# Exploring a nanobody interface with SpoIIAA-like

The target was SpoIIAA-like from Mariprofundus, possibly a single domain of it: MPIQNSVDTNERIVYSTCVGKMSKEDFIEYVKEIWSHGDYYGFNELFDVTRGDWSEFNFSYLIEVAKNAAMLRTIDPESKLAWVVLEGKQRELTEFYKSVKLLTQGNRSRSLEAFYSKGDAMRWLRKK

The starting nanobody, numbered sequentially along its chain: EVQLVESGGGLVQAGGSLRLSCVASGIILSTFFTAWYRQPPGNERDWVATISRFGNDTADSVKGRFTVSRDNAKNTLYLQMNSLEPEDTATYYCWDSSYQIWGQGTLVTVSS

Co-folded model of the target and the binder:
């Protein structure tokens, strides 16, 4: 499992980090393990993908990830998802994922934005 | 004015081929990713294909049969559809990520 997480219950943020090769199955499994039980309803997420290897991760994988996440009623659509990315393919995958969530799920999915630094991501997550 | 216009749809027999075009004006398609979606009669829009500067991909249901491409000089997105099946019957739309706009759609009808 290339995704590790920790939870800050005071700030209501799940911190997720990807290190190493990212497969579609691992991403879907992470979403189910962390978000399917509802314990973090209303929590925001900071997902740092900068140390992940996404070179073989296809656009079609994000369609399936989005469908699996949309089946979960335990994710608060008012919450925010911040991805910290490198320029290039990571940024494009993130913008595609954002578009898929918007176009196929609308207001039923949480907001997703991409950032080049954790600092910018945290400022956005804390913004009311 | 920013506009996407799809063309190339029509009636085709199963096993046939069509090439769809999406011509953009007022934007440059090569800036970010562009995509094809389709809406079968009575159903929601489904993703078909995406192309960007880092590659392209297609939905599993059309993989090996459909190919997305882009001609930057003509500011045009293409969808080559081969081995068409009745299940491919839909209105096909192009979508641009930079301006978050849709085209008007082009109808593809595949008869058995």
């Amino acid at each position: 499992m290339p995704i590790q997480n920790s939870v800050d219950t005071n700030e209501r943020i799940v911190y997720s980090t990807c290190v190493g090769k990212m497969s579609k199955e691992d991403f879907i499994e992470y979403v189910k393990e962390i978000w399917s039980h509802g314990d973090y309803y209303g929590f925001n997420e900071l997902f740092d993908v900068t140390r992940g290897d996404w070179s073989e991760f296809n656009f079609s994988y994000l369609i399936e990830v989005a469908k699996n996440a949309a089946m979960l009623r335990t994710i608060d659509p008012e919450s925010k998802l911040a991805w910290v990315v490198l320029e290039g393919k990571q940024r494009e995958l993130t913008e595609f994922y954002k578009s898929v969530k918007l176009l196929t799920q609308g207001n039923r999915s949480r907001s997703l934005e991409a950032f080049y630094s954790k600092g910018d991501a945290m400022r956005w997550l804390r913004k009311k | 004015e920013v506009q996407l216009v799809e063309s190339g749809g029509g009636l085709v027999q199963a096993g046939g081929s069509l090439r769809l075009s999406c011509v953009a004006s007022g934007i440059i398609l090569s800036t970010f990713f562009t995509a094809w979606y389709r809406q079968p009669p009575g159903n929601e829009r489904d993703w078909v294909a995406t192309i960007s500067r880092f590659g392209n991909d297609t939905a599993d249901s059309v993989k090996g049969r459909f190919t997305v491409s882009r001609d930057n000089a003509k500011n045009t997105l293409y969808l080559q559809m081969n081995s068409l099946e009745p299940e491919d019957t839909a209105t096909y739309y192009c979508w641009d990520s930079s301006y978050q706009i849709w085209g008007q759609g082009t109808l593809v009808t595949v008869s058995s």

All structures and binding outcomes here were computed, not measured.

## F32Y

Once F32Y was made, the binder was predicted to grip the target more loosely than the starting design, which remained the current lead. In the binder's CDR1 loop, Phe32 had rested against the target's helical Glu92 and Glu95, whereas tyrosine only grazed target Arg91 and Glu92. The added hydroxyl may have been hard to accommodate there.

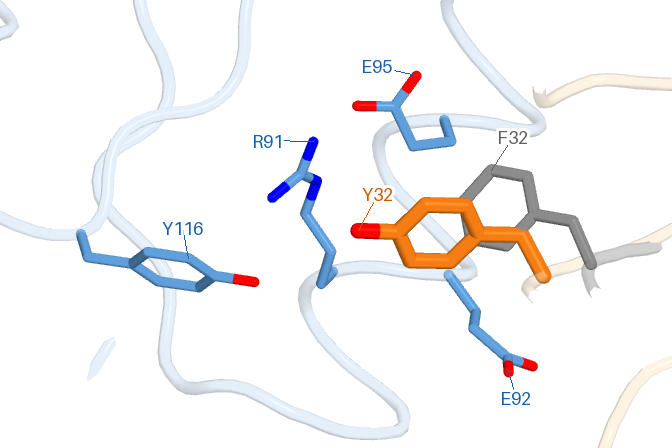
F32Y near target Arg91, Glu92, Glu95 and Tyr116, with the old side chain gray, the new one orange and target residues blue. The close-ups each come from a single predicted structure, whose polar contacts are dashed; the text counts only contacts that most of the models share.

## R53N

Predicted affinity improved with R53N, and this mutant became the current lead. Arg53 in CDR2 had formed a salt bridge with target Glu87, while asparagine merely brushed target Glu92. The contacts did not explain the gain, although an exposed salt bridge often barely repays the cost of immobilizing and desolvating an arginine.

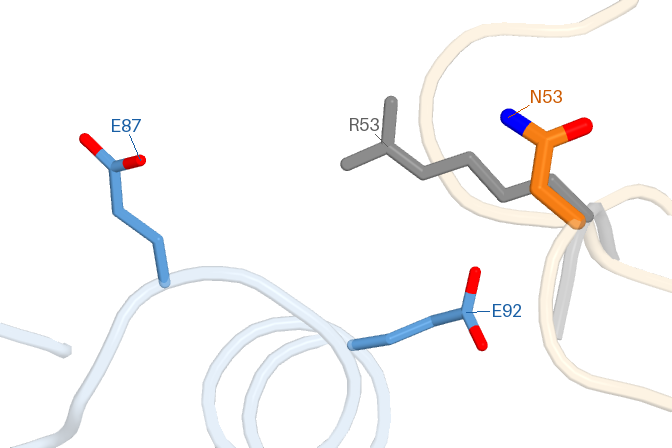
R53N with target Glu87 and Glu92.

## F32L

With F32L in place, the binder was predicted to outperform the current lead, and the substitution was kept. In the R53N background, binder Phe32 had leaned only on target Glu95, but leucine reached Glu92 too. A smaller, more flexible hydrophobic side chain may have fitted better along the carbon stems of these glutamates.

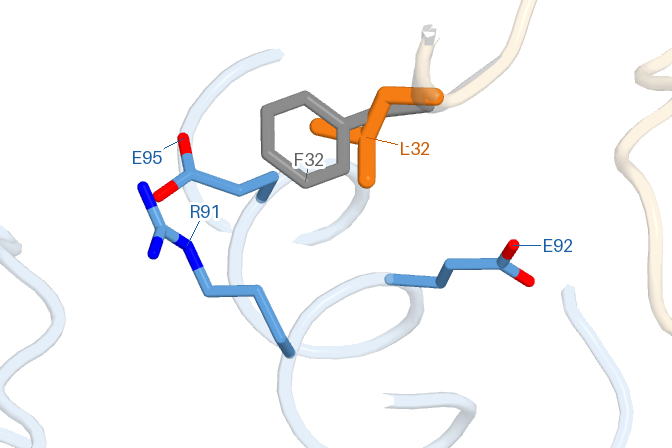
F32L beside target Arg91, Glu92 and Glu95.

## F54Y

After F54Y, the binder was expected to hold the target about as tightly as the current lead, so Phe54 stayed. Either ring at this CDR2 position lay against target Gly88, Lys89 and Glu92, where a loop meets a helix. The hydroxyl found no new partner.

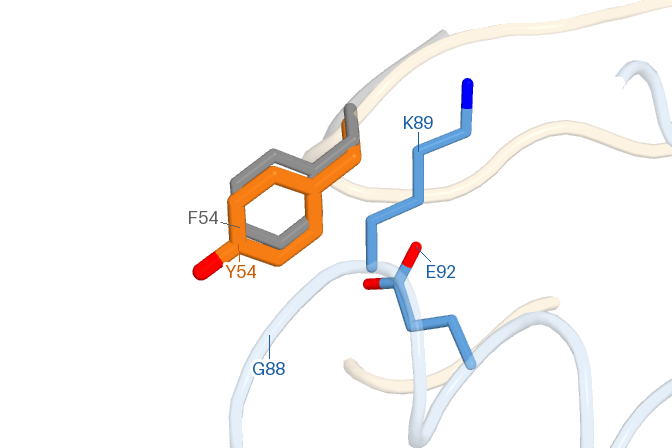
F54Y against target Gly88, Lys89 and Glu92.

## S52G+G55Q

The affinity prediction for S52G+G55Q was an improvement over the current lead, and both CDR2 substitutions were carried forward. Binder Ser52 had contacted target Phe59 and hydrogen-bonded to Glu92, but glycine only skimmed them. Binder Gly55 had hardly reached target Phe59, whereas glutamine settled against Asn58 and Phe59 and hydrogen-bonded to the backbone of Phe57.

Binder Asn53 and Phe54 also gained backbone hydrogen bonds to target Glu92, and binder Phe33 reached target Ser99. Removing the serine may have let the loop close around the glutamate, but this mutant alone could not apportion the credit.

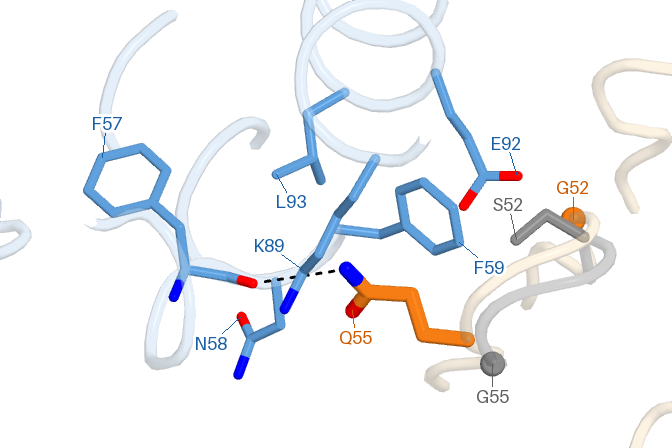
S52G+G55Q among target Phe57, Asn58, Phe59, Lys89, Glu92 and Leu93.

## F54L

Carrying F54L, the binder underperformed the current lead in the predictions and was set aside. Leucine preserved the contacts with target Gly88, Lys89 and Glu92, including the backbone hydrogen bond. Nearby, binder Gln55 left target Asn58, touched Leu93 and hydrogen-bonded to Glu92. These changes offered no clear cause, though a flat ring may cover the surface around a glycine better than a branched chain does.

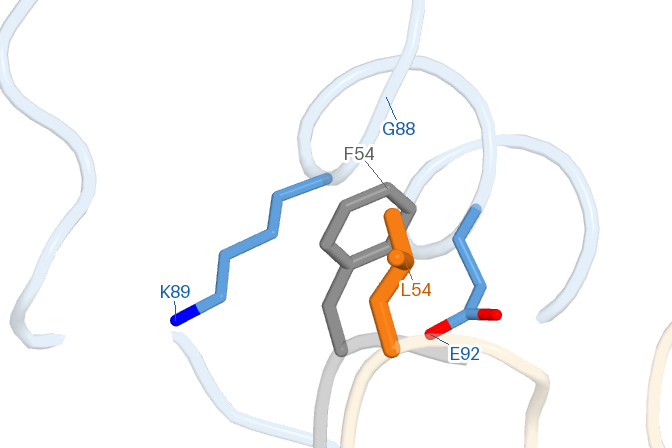
F54L with target Gly88, Lys89 and Glu92.

## Q100K

Once Q100K was made, the modelled grip was about as tight as the current lead's, and the substitution was not kept. Gln100 in CDR3 had only grazed target Leu102, and lysine made no lasting contact, so there was apparently little to lose.

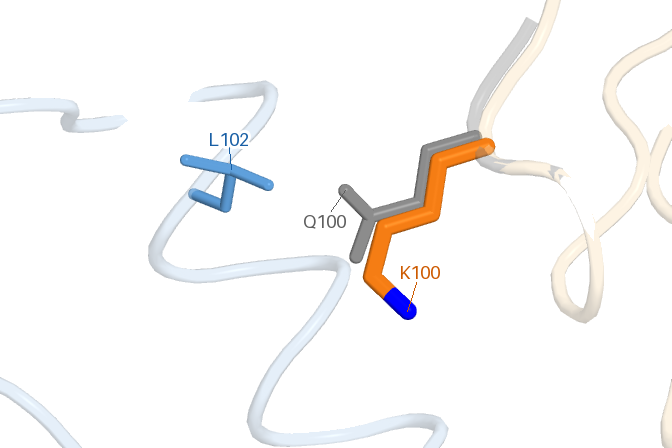
Q100K near target Leu102.

## F54Y+Q100K

Computed affinity for F54Y+Q100K showed no real departure from the current lead, which was retained. Binder Tyr54 reproduced phenylalanine's contacts with target Gly88, Lys89 and Glu92, while binder Lys100 lost glutamine's faint touch on target Leu102. Pairing them revealed no cooperation.

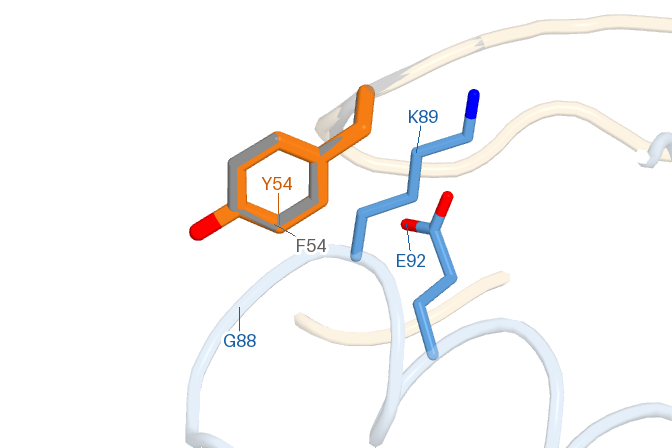
F54Y from the double mutant, with target Gly88, Lys89 and Glu92.

## F54Y in the S52G+G55Q background

With only F54Y added, the binder was predicted to match the current lead, and Phe54 again stayed. Tyrosine covered the same target patch and kept the backbone hydrogen bond to target Glu92. The hydroxyl seemed just as dispensable in the altered loop.

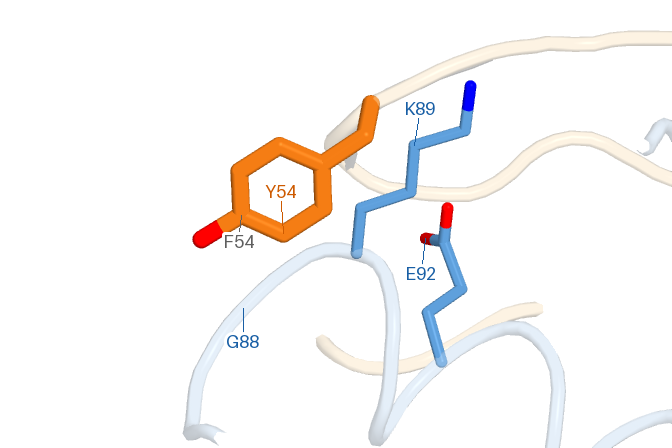
F54Y beside target Gly88, Lys89 and Glu92.

## F54Y+S97Y

After F54Y+S97Y, the binder was expected to grip about as tightly as the current lead, so neither substitution was adopted. Binder position 54 kept its contacts. In CDR3, Ser97 had lacked a steady partner, whereas tyrosine lay against target Glu95 and Ser99 and hydrogen-bonded to Glu95. The wider footprint brought no predicted benefit.

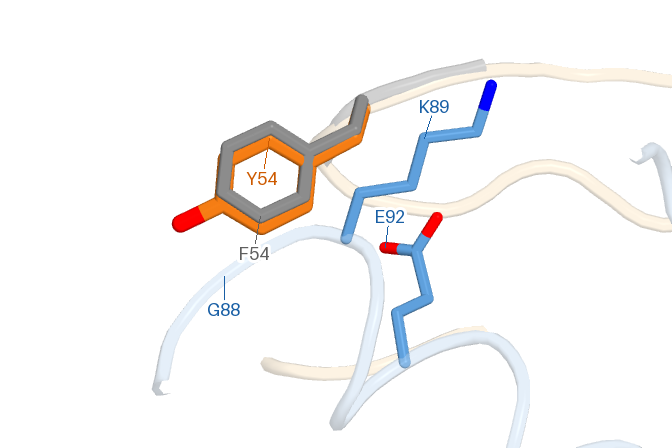
The F54Y half of this pair, with target Gly88, Lys89 and Glu92.

## F54W+Q55G

Predicted affinity for F54W+Q55G was level with the current lead, which stayed in place. Binder Trp54 made the same contacts as phenylalanine. Returning binder position 55 to glycine removed the hydrogen bond to the backbone of target Phe57 and the close fit against Asn58 and Phe59. Either those interactions were worth little, or tryptophan made up for them.

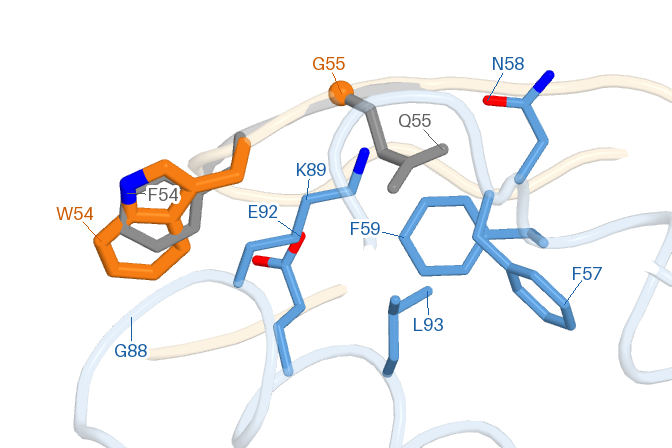
F54W+Q55G among target Phe57, Asn58, Phe59, Gly88, Lys89 and Glu92.

## F33R+N56I

With F33R+N56I in place, the binder was predicted to fall far short of the current lead, and the pair was dropped. Phe33 in CDR1 had nestled against target Glu95, Phe96 and Ser99, while Asn56 in CDR2 had scarcely met target Phe59. The mutant could not be placed reliably on the target, leaving its contacts unknown. Putting a charge where an aromatic ring had met target Phe96 was a plausible cause, but neither substitution was tested alone.

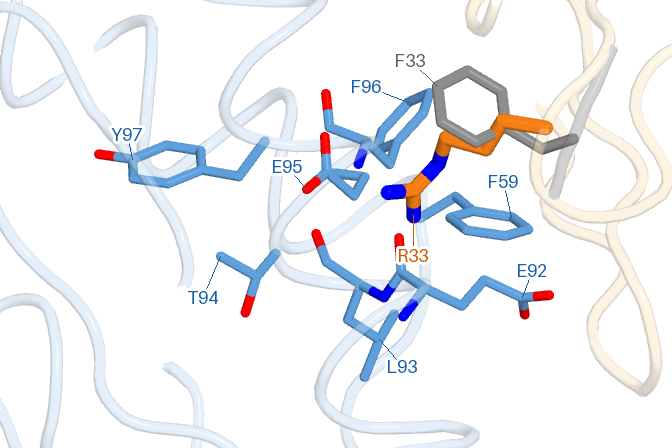
F33R laid onto the earlier design's pose, near target Phe59 and the stretch from Glu92 to Tyr97.

## S97Y

Once S97Y was made by itself, the modelled grip stayed close to the current lead's, and serine was retained. Binder Tyr97 again reached target Glu95 and Ser99, hydrogen-bonding to the former, where serine had made no stable contact. Stripping water from these polar groups may have cost as much as the contacts returned.

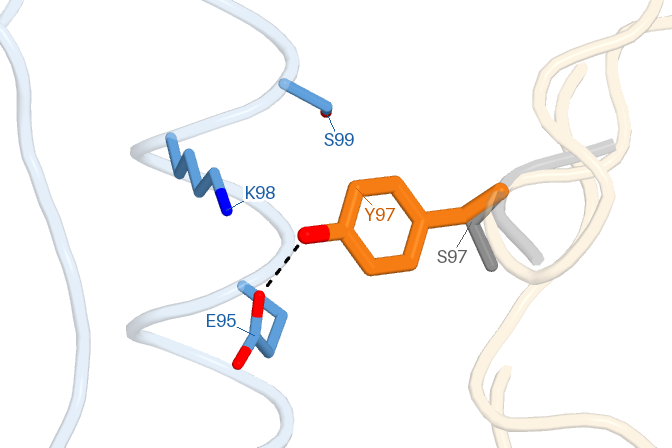
S97Y with target Glu95, Lys98 and Ser99.

## L32V+F54L

Computed affinity declined from the current lead with L32V+F54L, so neither was kept. Binder Leu32 had rested on target Glu95, but the shorter valine had no steady partner. Binder Leu54 kept phenylalanine's contacts.

Elsewhere, binder Trp47 lost target Phe96, binder Asp57 lost its hydrogen bond to the backbone of target Phe59, and binder Gln55 traded target Asn58 for a hydrogen bond to Glu92. Because F54L had been unfavorable alone, valine's share of the decline was uncertain.

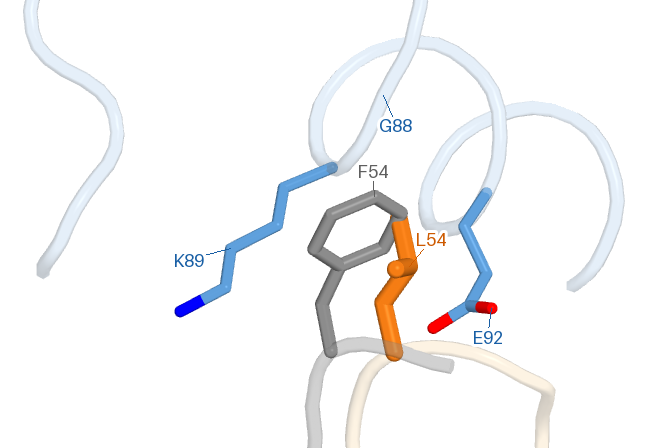
F54L from this pair, beside target Gly88, Lys89 and Glu92.

## G52A

With G52A in place, the binder matched the current lead in the predictions, and glycine stayed. Alanine's methyl group turned glancing contacts with target Phe59 and Glu92 into closer ones. Binder Gln55 left target Asn58 for Lys89, hydrogen-bonding to its backbone and to Glu92. There seemed to be room for a methyl, but no net reward.

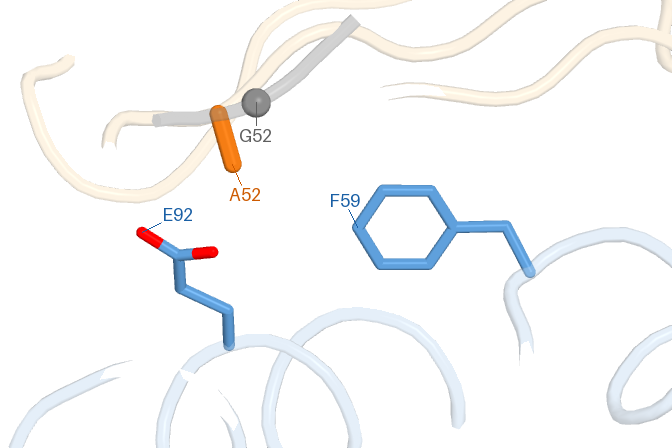
G52A with target Phe59 and Glu92.

## G52H

After G52H, the binder was predicted to grip far more loosely than the current lead, and the mutant was discarded. Binder Gly52 had lightly touched target Phe59 and Glu92, and with histidine no dependable binding arrangement emerged. The ring was probably too bulky for a space that had accepted glycine, alanine and serine.

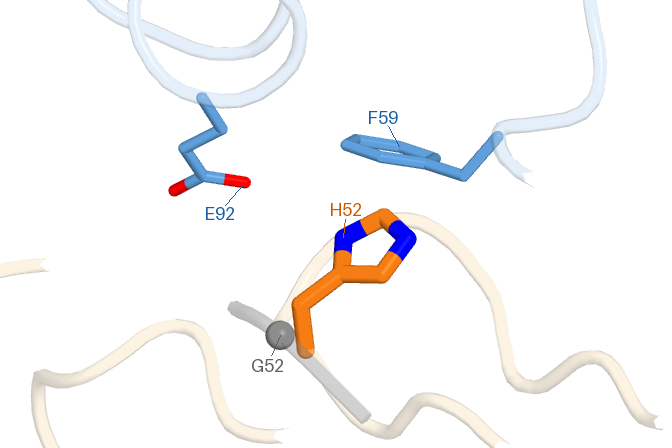
G52H near target Phe59 and Glu92.

## F54W

Predicted affinity for F54W was essentially that of the current lead, which was kept. Like phenylalanine, tryptophan covered target Gly88, Lys89 and Glu92 and retained the backbone hydrogen bond. Since F54W fared similarly with or without Q55G, binder Gln55 probably contributed little, which pointed indirectly to S52G as the source of the gain from S52G+G55Q.

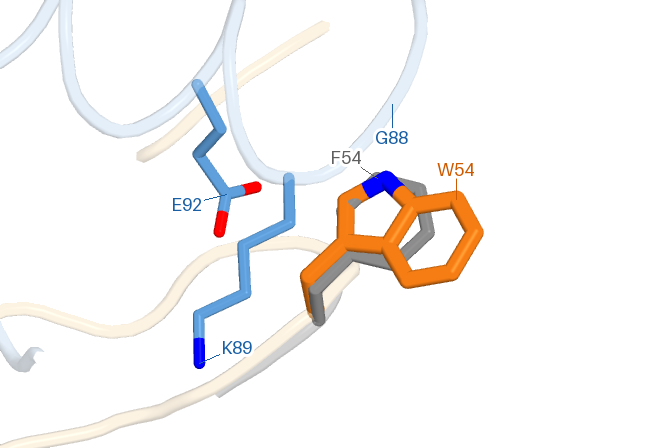
F54W against target Gly88, Lys89 and Glu92.

## The final design: F32L+S52G+R53N+G55Q

The best design overall carried F32L+S52G+R53N+G55Q. It was predicted to bind far better than the starting nanobody, and its interface was modelled with confidence.

Its sequence: EVQLVESGGGLVQAGGSLRLSCVASGIILSTLFTAWYRQPPGNERDWVATIGNFQNDTADSVKGRFTVSRDNAKNTLYLQMNSLEPEDTATYYCWDSSYQIWGQGTLVTVSS

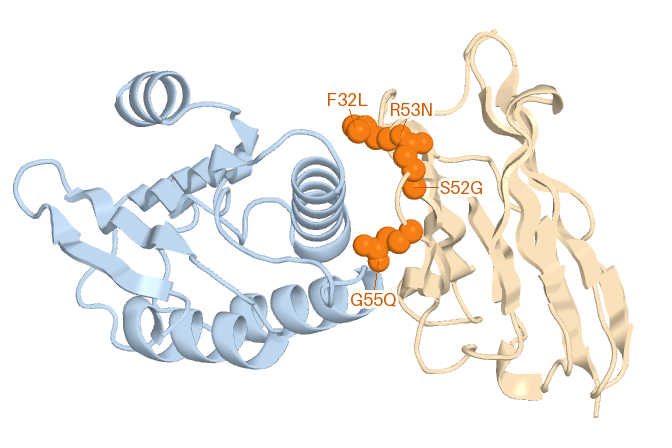
The whole final complex, with the target pale blue, the binder pale orange and side chains that differ from the start as orange spheres.

## What this target wants from a binder

The predictions favored an aromatic surface over the target's hydrophobic helical residues. Binder Trp47 met target Phe59, Ser60, Ile63 and Phe96, with binder Thr50 alongside, and binder Phe33 met target Glu95, Phe96 and Ser99. Binder Tyr37, Trp95 and Trp102 gathered on target Leu103, while binder Asp57 hydrogen-bonded to target Phe59 and Ser60. None of these binder residues was varied alone, so their importance was inferred mainly from contacts.

Around target Glu92, the predictions favored a CDR2 with glycine or alanine at 52, asparagine over arginine at 53, and any of phenylalanine, tyrosine or tryptophan at 54, with the loop's backbone hydrogen-bonding to the glutamate. In CDR1, leucine at 32 suited the surface by target Glu95 better than either aromatic residue tried. Binder positions 97 and 100, and probably 55, mattered little despite changes in their contacts.

The predictions argued against tyrosine at binder position 32 and leucine at 54, and most strongly against histidine's bulk at 52 and the F33R+N56I pair.